Q: The target here is a ferric uptake regulation protein from Termititenax, and the sequence shown may be only one domain of it. The binder is a nanobody.
Target sequence: MHKTHNNSKQRKAVLEAIRSTDTHPSVRWIHEQVKTKLPGISLGTIYRNIKVCREEGSVVSVGVVNNEERFDGIVEPHPHAVCTKCGRIIDIDDLPEAENIHLSGFTVDKRRTVFYGTCVQCCRAGKNLLAQFGRLRKGFSHN
Starting nanobody: QVQLQESGGGLVQAGGSLRLSCAASGNISSFKRIGWYRQAPGKEREFVAAIILKTSRIYADSVKGRFTISRDNAKNTVYLQMNSLKPEDTAVYYCASVSLGYWGQGTQVTVSS

Here is the predicted structure of the unmutated complex.
């Protein structure tokens, strides 16, 4: 049985799902997206197709966030920022160009730059909570 | 810090065309991903089209062959050319870089039969 056409369709759908968003999706999210086009596709099939996409150089892993591996369809090296509050992963494109690194006795094949912190949305959520908390002040003053 | 402003929406007959524009206050050529999303009343926002890096363009299946995304770096503007419009294309269209949290205010597109 020749499966080349079905594999190409599945792999194309997986790659398109990854490239349709800039959120750096997980396997679970990719599965839900691909199911809308290919009902009955298993989570295991999504995982196997992601593995092939990585081997072919069309997808890269950007790491594990909240126990889920996250993926990127932009394979050219670029920095990322991870929000430790909500798990959002952001592409960074406003850093100075990195110098080439030469290490004696070592050939560098790749470099990955990742920042960890708090995104603007989560910073605003924290400010809103502090404002609400401030309105619920309890003091010892008697007026 | 970056503001995105859509324009070019309106009322159009089925089969007609519209060209949406997204003007940015920052340099759009530095965005790794920028695209268009749409939301019909009572539905979730859905992906329409995006430019990835400098040259790659991707489209939702529902618009492939009818819509074309492009970018003019000199004008700092992203375009969505919409041809062969259908009533199902009726929605508010947003220009966005989703992971950065930059969204335009949206422009209404209404396609009448």
């Amino acid at each position: 049985m020749h499966k080349t056409h079905n594999n190409s369709k599945q792999r194309k759908a997986v790659l398109e799902a990854i490239r349709s968003t800039d959120t750096h999706p997980s396997v679970r999210w990719i599965h839900e997206q691909v199911k809308t086009k290919l009902p009955g596709i298993s989570l295991g099939t999504i995982y196997r197709n992601i593995k092939v996409c990585r081997e072919e150089g069309s997808v890269v892993s950007v790491g594990v966030v909240n126990n889920e591996e996250r993926f990127d369809g932009i394979v050219e090296p670029h920095p990322h920022a991870v929000c430790t509050k909500c798990g959002r992963i952001i592409d960074i494109d406003d850093l100075p160009e990195a110098e080439n690194i030469h290490l004696s006795g070592f050939t560098v094949d790749k470099r990955r730059t990742v920042f960890y912190g708090t995104c603007v949305q989560c910073c605003r959520a924290g400010k809103n909570l502090l404002a609400q908390f401030g309105r619920l002040r309890k003091g010892f003053s008697h007026n | 810090q970056v503001q995105l402003q859509e324009s070019g929406g309106g009322l159009v007959q089925a089969g007609g065309s519209l060209r949406l524009s997204c003007a940015a206050s920052g340099n759009i050529s530095s965005f790794k991903r920028i695209g268009w999303y749409r939301q019909a009343p009572g539905k979730e926002r859905e992906f329409v089209a995006a430019i990835i890096l400098k040259t790659s363009r991707i489209y939702a299946d529902s618009v492939k062959g009818r819509f074309t995304i492009s970018r003019d770096n000199a004008k700092n503007t992203v375009y969505l050319q919409m041809n062969s419009l259908k009533p199902e294309d009726t929605a508010v269209y947003y220009c966005a870089s989703v992971s950065l949290g930059y969204w335009g205010q949206g422009t209404q597109v209404t396609v009448s039969s």
What kind of protein is this, and what does the site look like?

A: Proteins of this family are typically transcription regulators that respond to metal ions. The site mixes charge and grease. Target residues Asp22, Asp91, Asp93 and Glu76 supply negative charge, Lys12 and Arg19 supply positive charge, and Ile74 and Ile90 offer greasy surface. The starting nanobody reaches it with all three binding loops (CDR1 to CDR3) and some framework residues. Both structures and binding effects are judged in silico by a model of the interface; nothing here is measured. Residue numbers simply count along each chain, not by an antibody scheme.

Q: Take a first variant: arginine 33 to tyrosine in CDR1, isoleucine 58 to valine in CDR2, and leucine 100 to phenylalanine in CDR3. What do the old residues do?

A: Arg33 hydrogen-bonds to the backbone of the target's Thr21, packs against Thr21, Asp22 and Ile74, and forms salt bridges with Asp72 and Asp91. Ile58 packs on Arg19, and Leu100 on Ile90. The variant is predicted to be strongly deleterious, so the start remains the baseline. The model gives no reliable placement for the new side chains, and with three replacements together the loss can't be assigned to any one.

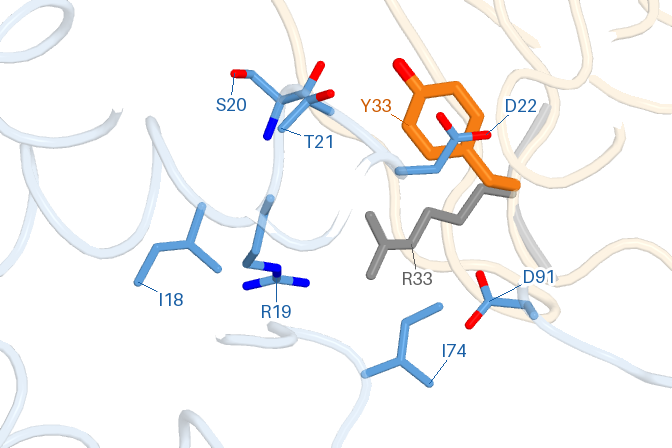
Arginine 33 to tyrosine, old side chain gray, new one orange and target residues blue, including Thr21, Asp22, Ile74 and Asp91, with the variant laid onto the earlier design's pose. Only one of the repeated predictions is pictured each time, with dashes for its possible hydrogen bonds; the text counts only contacts that most of the models share.

Q: Now arginine 33 to glutamate, with serine 97 to valine and serine 99 to aspartate in CDR3?

A: Besides the Arg33 contacts, this affects Ser99, whose backbone and side chain both hydrogen-bond to the target's Asp22. Ser97 only grazes Asp22. Predicted binding is severely reduced, and the baseline stands. No dependable pose emerges, but two of the replacements bring negative charge close to an aspartate, so repulsion is a likely contributor.

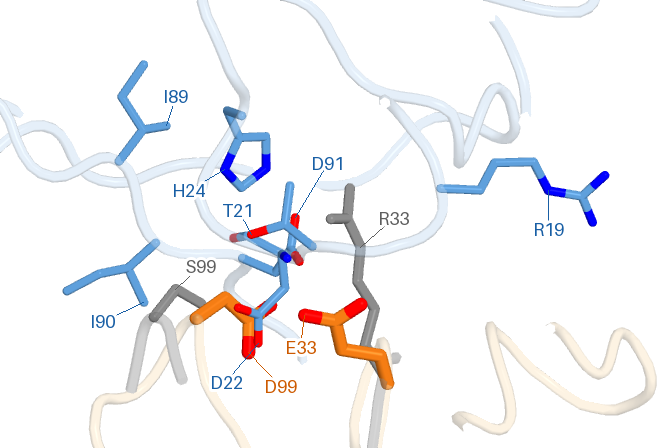
Arginine 33 to glutamate and serine 99 to aspartate near target residues Thr21, Asp22, Ile90 and Asp91, with the variant laid onto the earlier design's pose.

Q: What about a single replacement, lysine 32 to leucine in CDR1?

A: Lys32 packs against the target's His78, Asp91 and Asp93. Losing its charge is predicted to be neutral, and the baseline is kept. Leu32 makes only slight contact with Asp91 and Asp93. The inference is that lysine's charge contributes little in this particular design, even with aspartates nearby.

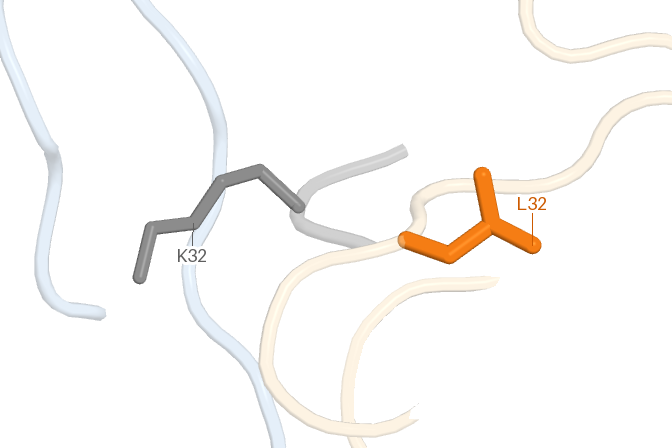
Lysine 32 to leucine, with the old binder laid onto the new pose and no target residue close enough to be drawn.

Q: Next, leucine 53 to isoleucine and serine 56 to arginine in CDR2, plus leucine 100 to phenylalanine?

A: Leu53 packs on the target's Ile74 and Glu76, Leu100 packs on Ile90, and Ser56 has no lasting contact. This variant scores below the baseline, which is unchanged. The new side chains can't be placed with confidence, so the contacts don't say which replacement is responsible.

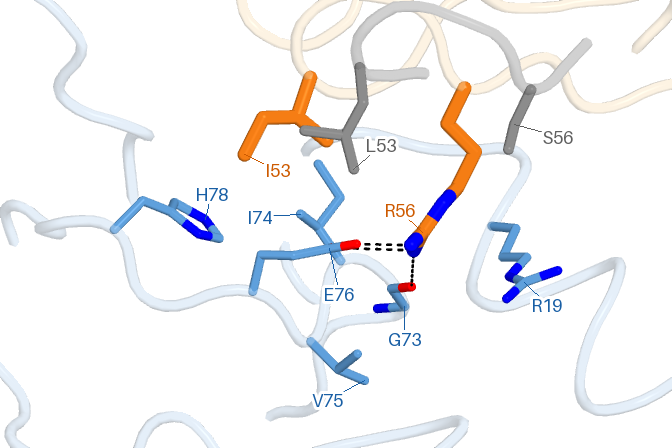
Leucine 53 to isoleucine and serine 56 to arginine near target residues Arg19, Ile74, Glu76 and His78.

Q: And isoleucine 52 to glutamate in CDR2, with serine 99 to lysine and leucine 100 to isoleucine?

A: Ile52 packs on the target's Ile74, Ser99 holds Asp22 through its hydrogen bonds, and Leu100 covers Ile90. Together the replacements are predicted to impair binding badly, leaving the baseline in place. The modelled pose is too uncertain to read. One plausible factor is glutamate 52, which sets a charge against a greasy isoleucine.

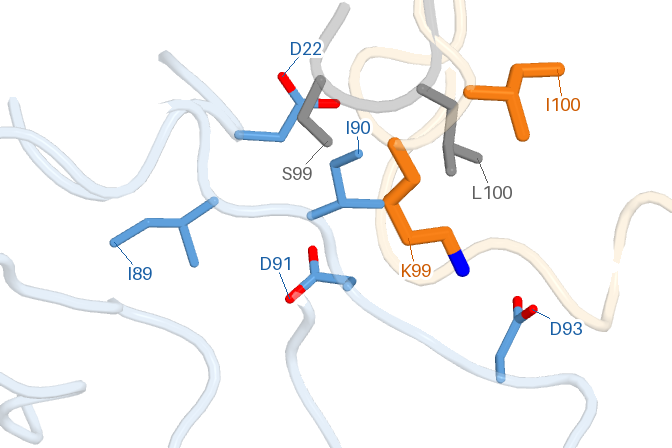
Serine 99 to lysine and leucine 100 to isoleucine near target residues Asp22, Ile90, Asp91 and Asp93, with the variant laid onto the earlier design's pose.

Q: Consider serine 56 to glycine, leucine 100 to phenylalanine and glycine 101 to arginine.

A: Ser56 is not in steady contact, Leu100 packs on the target's Ile90, and Gly101 lies at the edge of Gln121. The prediction is strongly deleterious; the baseline does not move. Again there is no trustworthy pose. Exchanging the smallest residue for a large, charged one at 101 may be hard to accommodate, but the other two replacements can't be cleared.

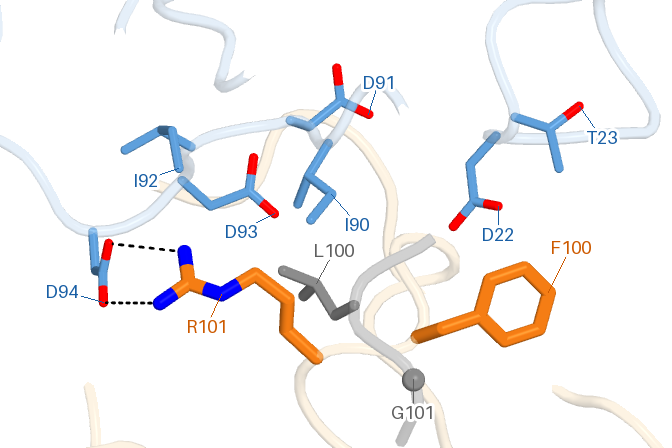
Leucine 100 to phenylalanine and glycine 101 to arginine near target residues Asp22, Ile90, Asp91 and Asp93.

Q: Then lysine 32 to arginine, arginine 33 to phenylalanine, and arginine 57 to proline in CDR2?

A: Lys32 packs on the target's His78, Asp91 and Asp93. Arg33 has its salt bridges to Asp72 and Asp91 and its contacts with Thr21, Asp22 and Ile74. Arg57 touches nothing steadily. This variant is predicted to be beneficial and becomes the baseline, carrying all three replacements. Arg32 still packs on His78 and Asp91, Phe33 packs on Thr21 and Asp22, and Pro57 makes no contact. The listed contacts are fewer than before, so they don't explain the gain.

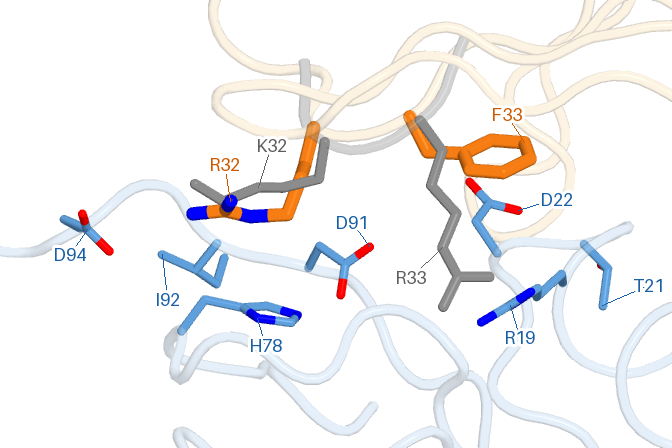
Lysine 32 to arginine and arginine 33 to phenylalanine near target residues Thr21, Asp22, His78 and Asp91.

Q: From there, phenylalanine 33 to valine, alone?

A: Phe33 packs on the target's Thr21 and Asp22. Valine there is predicted to be deleterious, so phenylalanine stays. The binder shifts: Val33 now meets Asp91, while Tyr37 in the framework loses its hydrogen bond to the backbone of Ser20. New packing by Phe47 on Arg19, Ile52 on His78 and Leu53 on Asp93 doesn't compensate. Valine is smaller and has no aromatic ring, which probably leaves the old spot poorly filled.

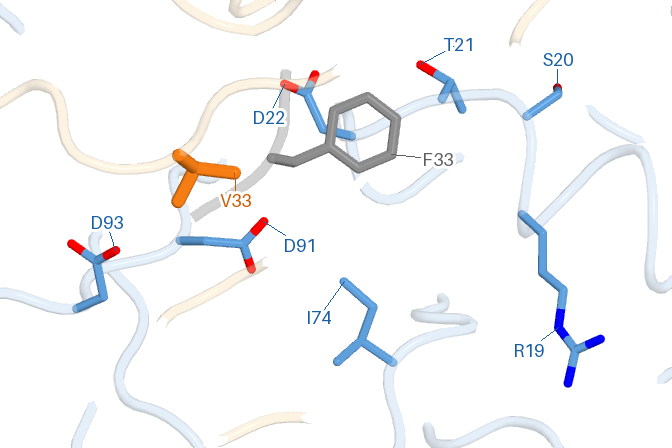
Phenylalanine 33 to valine near target residues Ser20, Thr21, Asp22 and Asp91.

Q: Another single replacement: valine 98 to proline in CDR3?

A: Val98 hydrogen-bonds through its backbone to the target's Asp22 and packs on Thr23. Proline scores above the baseline and is carried forward. Yet Pro98 only skims Thr21, Asp22 and Thr23, so the contacts don't account for the improvement. Proline's restricted backbone may steady the loop, though that is only an inference.

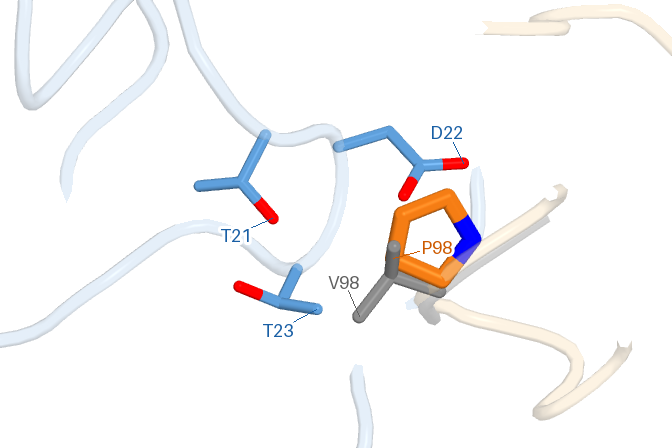
Valine 98 to proline near target residues Thr21, Asp22 and Thr23.

Q: With that in place, leucine 53 to arginine, threonine 55 to aspartate in CDR2, and leucine 100 to glutamate?

A: In this baseline Leu53 lightly touches the target's Asp93, Thr55 lightly touches Ile74, and the backbone of Leu100 hydrogen-bonds to Gln121. A large predicted loss follows, and the baseline is retained. The new side chains have no reliable positions. Glutamate 100 adds negative charge near an already acidic strand, a possible cause that this combination can't isolate.

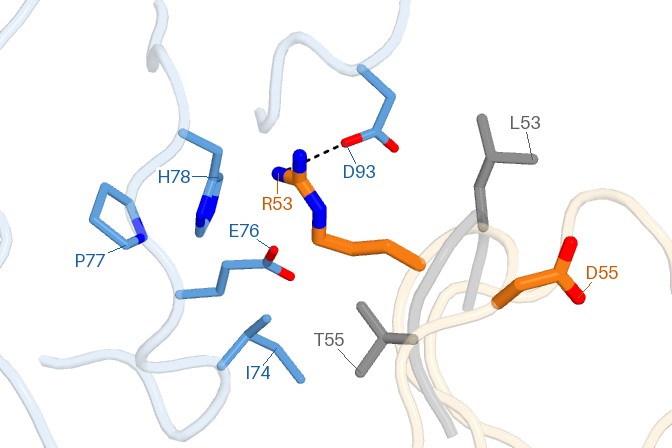
Leucine 53 to arginine and threonine 55 to aspartate near target residues Ile74, Glu76, His78 and Asp93.

Q: What does serine 99 to lysine do by itself?

A: Ser99 hydrogen-bonds through its backbone to the target's Asp22 and Arg88, through its side chain to Asp22, and packs on Asp22 and Thr23. Lysine is predicted to be strongly deleterious, and serine remains in the baseline. This time the loss belongs to one replacement. No confident contacts can be read, but lysine's length probably doesn't suit a place filled by a small side chain, even beside an aspartate of opposite charge.

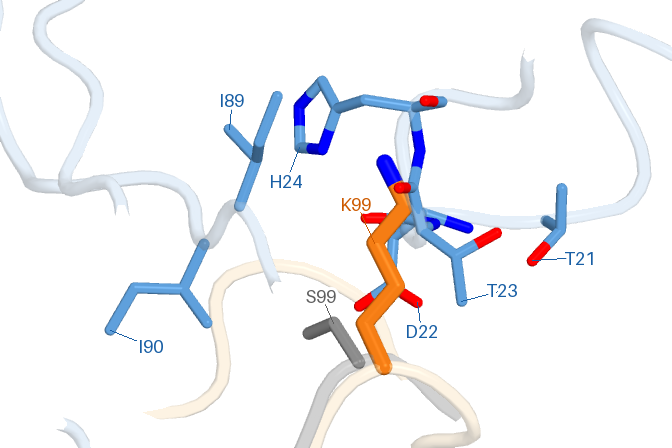
Serine 99 to lysine near target residues Thr21, Asp22, Thr23 and Ile90, with the variant laid onto the earlier design's pose.

Q: Now arginine 32 to threonine, phenylalanine 33 to histidine and leucine 100 to threonine?

A: Arg32 packs on the target's His78 and Asp91, Phe33 on Thr21 and Asp22, and Leu100 keeps its backbone hydrogen bond to Gln121. Predicted binding drops sharply; the baseline holds. The model doesn't settle on a pose. The variant gives up a positive charge and two greasy side chains at once, which may well matter, but the shares are unknown.

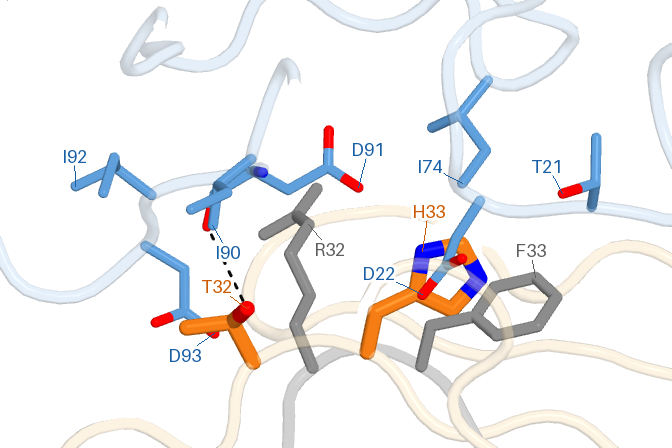
Arginine 32 to threonine and phenylalanine 33 to histidine near target residues Thr21, Asp22, Asp91 and Asp93.

Q: How about isoleucine 52 to valine, threonine 55 to aspartate and leucine 100 to tyrosine?

A: Ile52 packs on the target's Ile74, Thr55 grazes it, and Leu100 bonds to Gln121 through its backbone. The result is predicted to be neutral, so nothing is carried forward. Val52 still packs on Ile74, while Asp55 loses its light touch. Tyr100 keeps the backbone bond, packs on Ile90 and hydrogen-bonds to the backbone of Asp91. Gln1 also gains a hydrogen bond to Arg124, and Leu53 packs on Ile74 and Glu76. Why these additions bring no predicted gain is not clear from the contacts.

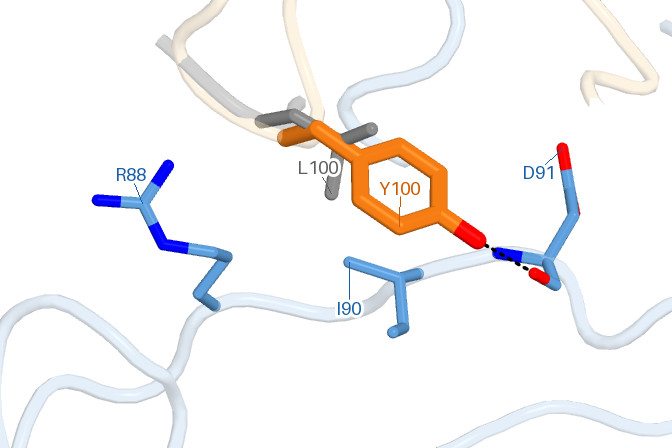
Leucine 100 to tyrosine near target residues Arg88, Ile90 and Asp91.

Q: Try phenylalanine 31 to leucine in CDR1, isoleucine 52 to valine, and lysine 54 to glycine in CDR2.

A: Only Ile52 is in steady contact, packing on the target's Ile74. The variant is predicted to improve binding and is the new baseline, with all three replacements. Val52 preserves the greasy contact, Leu31 and Gly54 stay clear of the target, and the unchanged Arg32 now also packs on Asp93. That extra contact near an opposite charge may help, but the gain can't be credited to a single replacement.

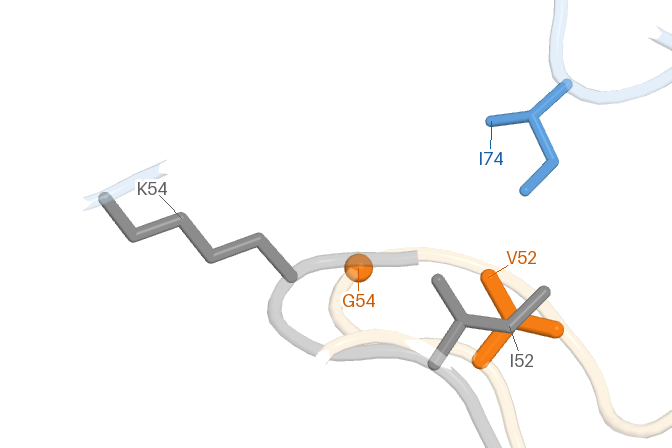
Isoleucine 52 to valine and lysine 54 to glycine near target residue Ile74.

Q: From this baseline, arginine 32 to tyrosine, phenylalanine 33 to tyrosine and glycine 101 to threonine?

A: Arg32 now forms a salt bridge with the target's Asp93 and packs on His78, Asp91 and Asp93. Phe33 packs on Thr21 and Asp22, and Gly101 brushes Arg88 and Gln121. The variant scores far below the baseline, which is kept. No usable pose results. Losing the charge that pairs with Asp93 may be part of the reason, although leucine at 32 was neutral in the starting design.

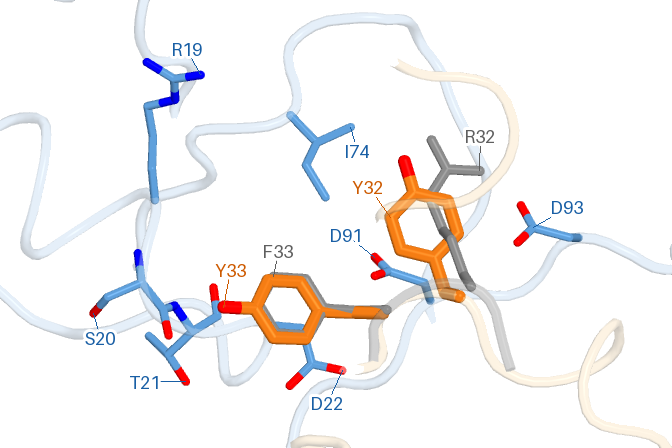
Arginine 32 to tyrosine and phenylalanine 33 to tyrosine near target residues Thr21, Asp22, Asp91 and Asp93, with the variant laid onto the earlier design's pose.

Q: And arginine 32 to lysine, phenylalanine 33 to tryptophan, and isoleucine 58 to leucine?

A: The old residues are Arg32 with its salt bridge to the target's Asp93, Phe33 on Thr21 and Asp22, and Ile58 on Arg19. Predicted binding is essentially unchanged, and the baseline stays. Trp33 spreads over Ser20, Thr21 and Asp22, but Lys32 packs only on Asp91 and Leu58 barely meets Arg19. Wider aromatic contact may be offset by the weaker contacts elsewhere.

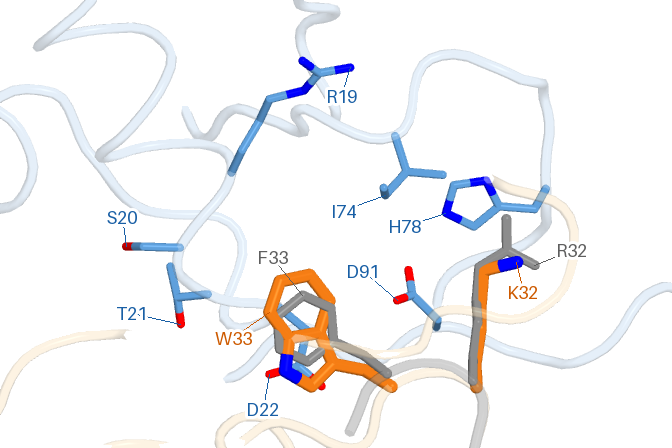
Arginine 32 to lysine and phenylalanine 33 to tryptophan near target residues Ser20, Thr21, Asp22 and Asp91.

Q: What of phenylalanine 33 to lysine, leucine 53 to tyrosine and leucine 100 to histidine?

A: Phe33 packs on the target's Thr21 and Asp22, Leu53 lightly touches Asp93, and Leu100 packs on Ile90 with a backbone bond to Gln121. The prediction is strongly deleterious, and the baseline remains. Oddly, hydrogen bonds multiply: Lys33 to the backbones of Arg19 and Thr21, His100 to Asp93 and the backbone of Asp91, and others from Arg32, Ser97 and Ser99. Tyr53 only brushes Glu76, and Arg32 no longer packs on Asp93. The contact list doesn't explain so large a loss; swapping greasy side chains for polar ones at 33 and 100 may contribute.

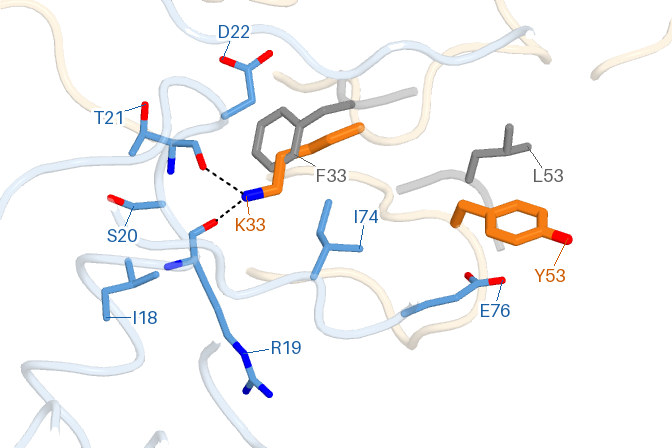
Phenylalanine 33 to lysine and leucine 53 to tyrosine near target residues Arg19, Thr21, Asp22, Ile74 and Glu76.

Q: Consider phenylalanine 33 to tryptophan, leucine 53 to lysine and threonine 55 to valine.

A: Phe33 packs on the target's Thr21 and Asp22, Leu53 only grazes Asp93, and Thr55 has no steady contact. The combination is predicted to be beneficial and is carried forward. Trp33 reaches Ser20 as well as Thr21 and Asp22, Lys53 forms a salt bridge with Asp93, and Val55 packs on Ile74. Arg32 loses its packing on Asp93. Opposite charge at 53 and greasy contact at 55 plausibly help, but the replacements aren't separated.

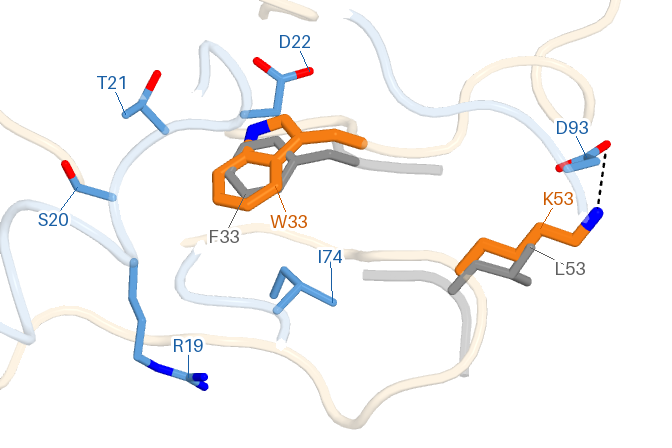
Phenylalanine 33 to tryptophan and leucine 53 to lysine near target residues Ser20, Thr21, Asp22, Ile74 and Asp93.

Q: Which design is best overall?

A: This last variant is, with a large predicted gain over the starting nanobody. Whether it truly binds is unknown.
Final nanobody: QVQLQESGGGLVQAGGSLRLSCAASGNISSLRWIGWYRQAPGKEREFVAAIVKGVSPIYADSVKGRFTISRDNAKNTVYLQMNSLKPEDTAVYYCASPSLGYWGQGTQVTVSS

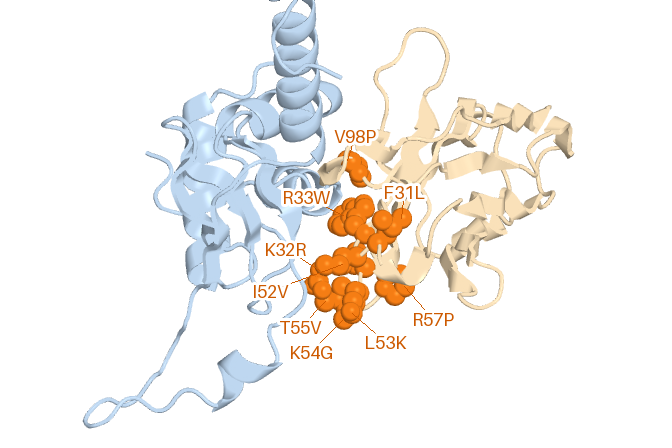
The whole final complex, target pale blue and binder pale orange, with the side chains that differ from the start shown as orange spheres.

Q: So what does this target want from a binder?

A: The predictions favor a large aromatic side chain at binder position 33, over the target's Ser20, Thr21 and Asp22. Phenylalanine and tryptophan both appear in improved designs, while valine alone is deleterious. Tyrosine, histidine, lysine and glutamate appear only in losing combinations, so the case against them is less certain.

Position 99 calls for a small, polar serine bonded to Asp22. Lysine fails there even alone, and aspartate fails in company. At 98, proline is favored on its own, for reasons the contacts don't show.

Near Asp91 and Asp93, positive charge looks useful at 32 and 53, with reservations: leucine at 32 was neutral early on, and arginine at 53 sat in a losing combination. Over Ile74, compact greasy residues suit 52 and 55. Glutamate at 52 is a poor bet, whereas aspartate at 55 appears in both a neutral and a losing combination.

Leucine at 100, resting on Ile90, is best left alone. Tyrosine there was part of a neutral variant, and every other substitute belonged to a losing one. Glycine at 101 also looks worth keeping, though its two replacements were never tested singly. Above all, the predictions warn against counting contacts: some variants gained hydrogen bonds without any predicted benefit.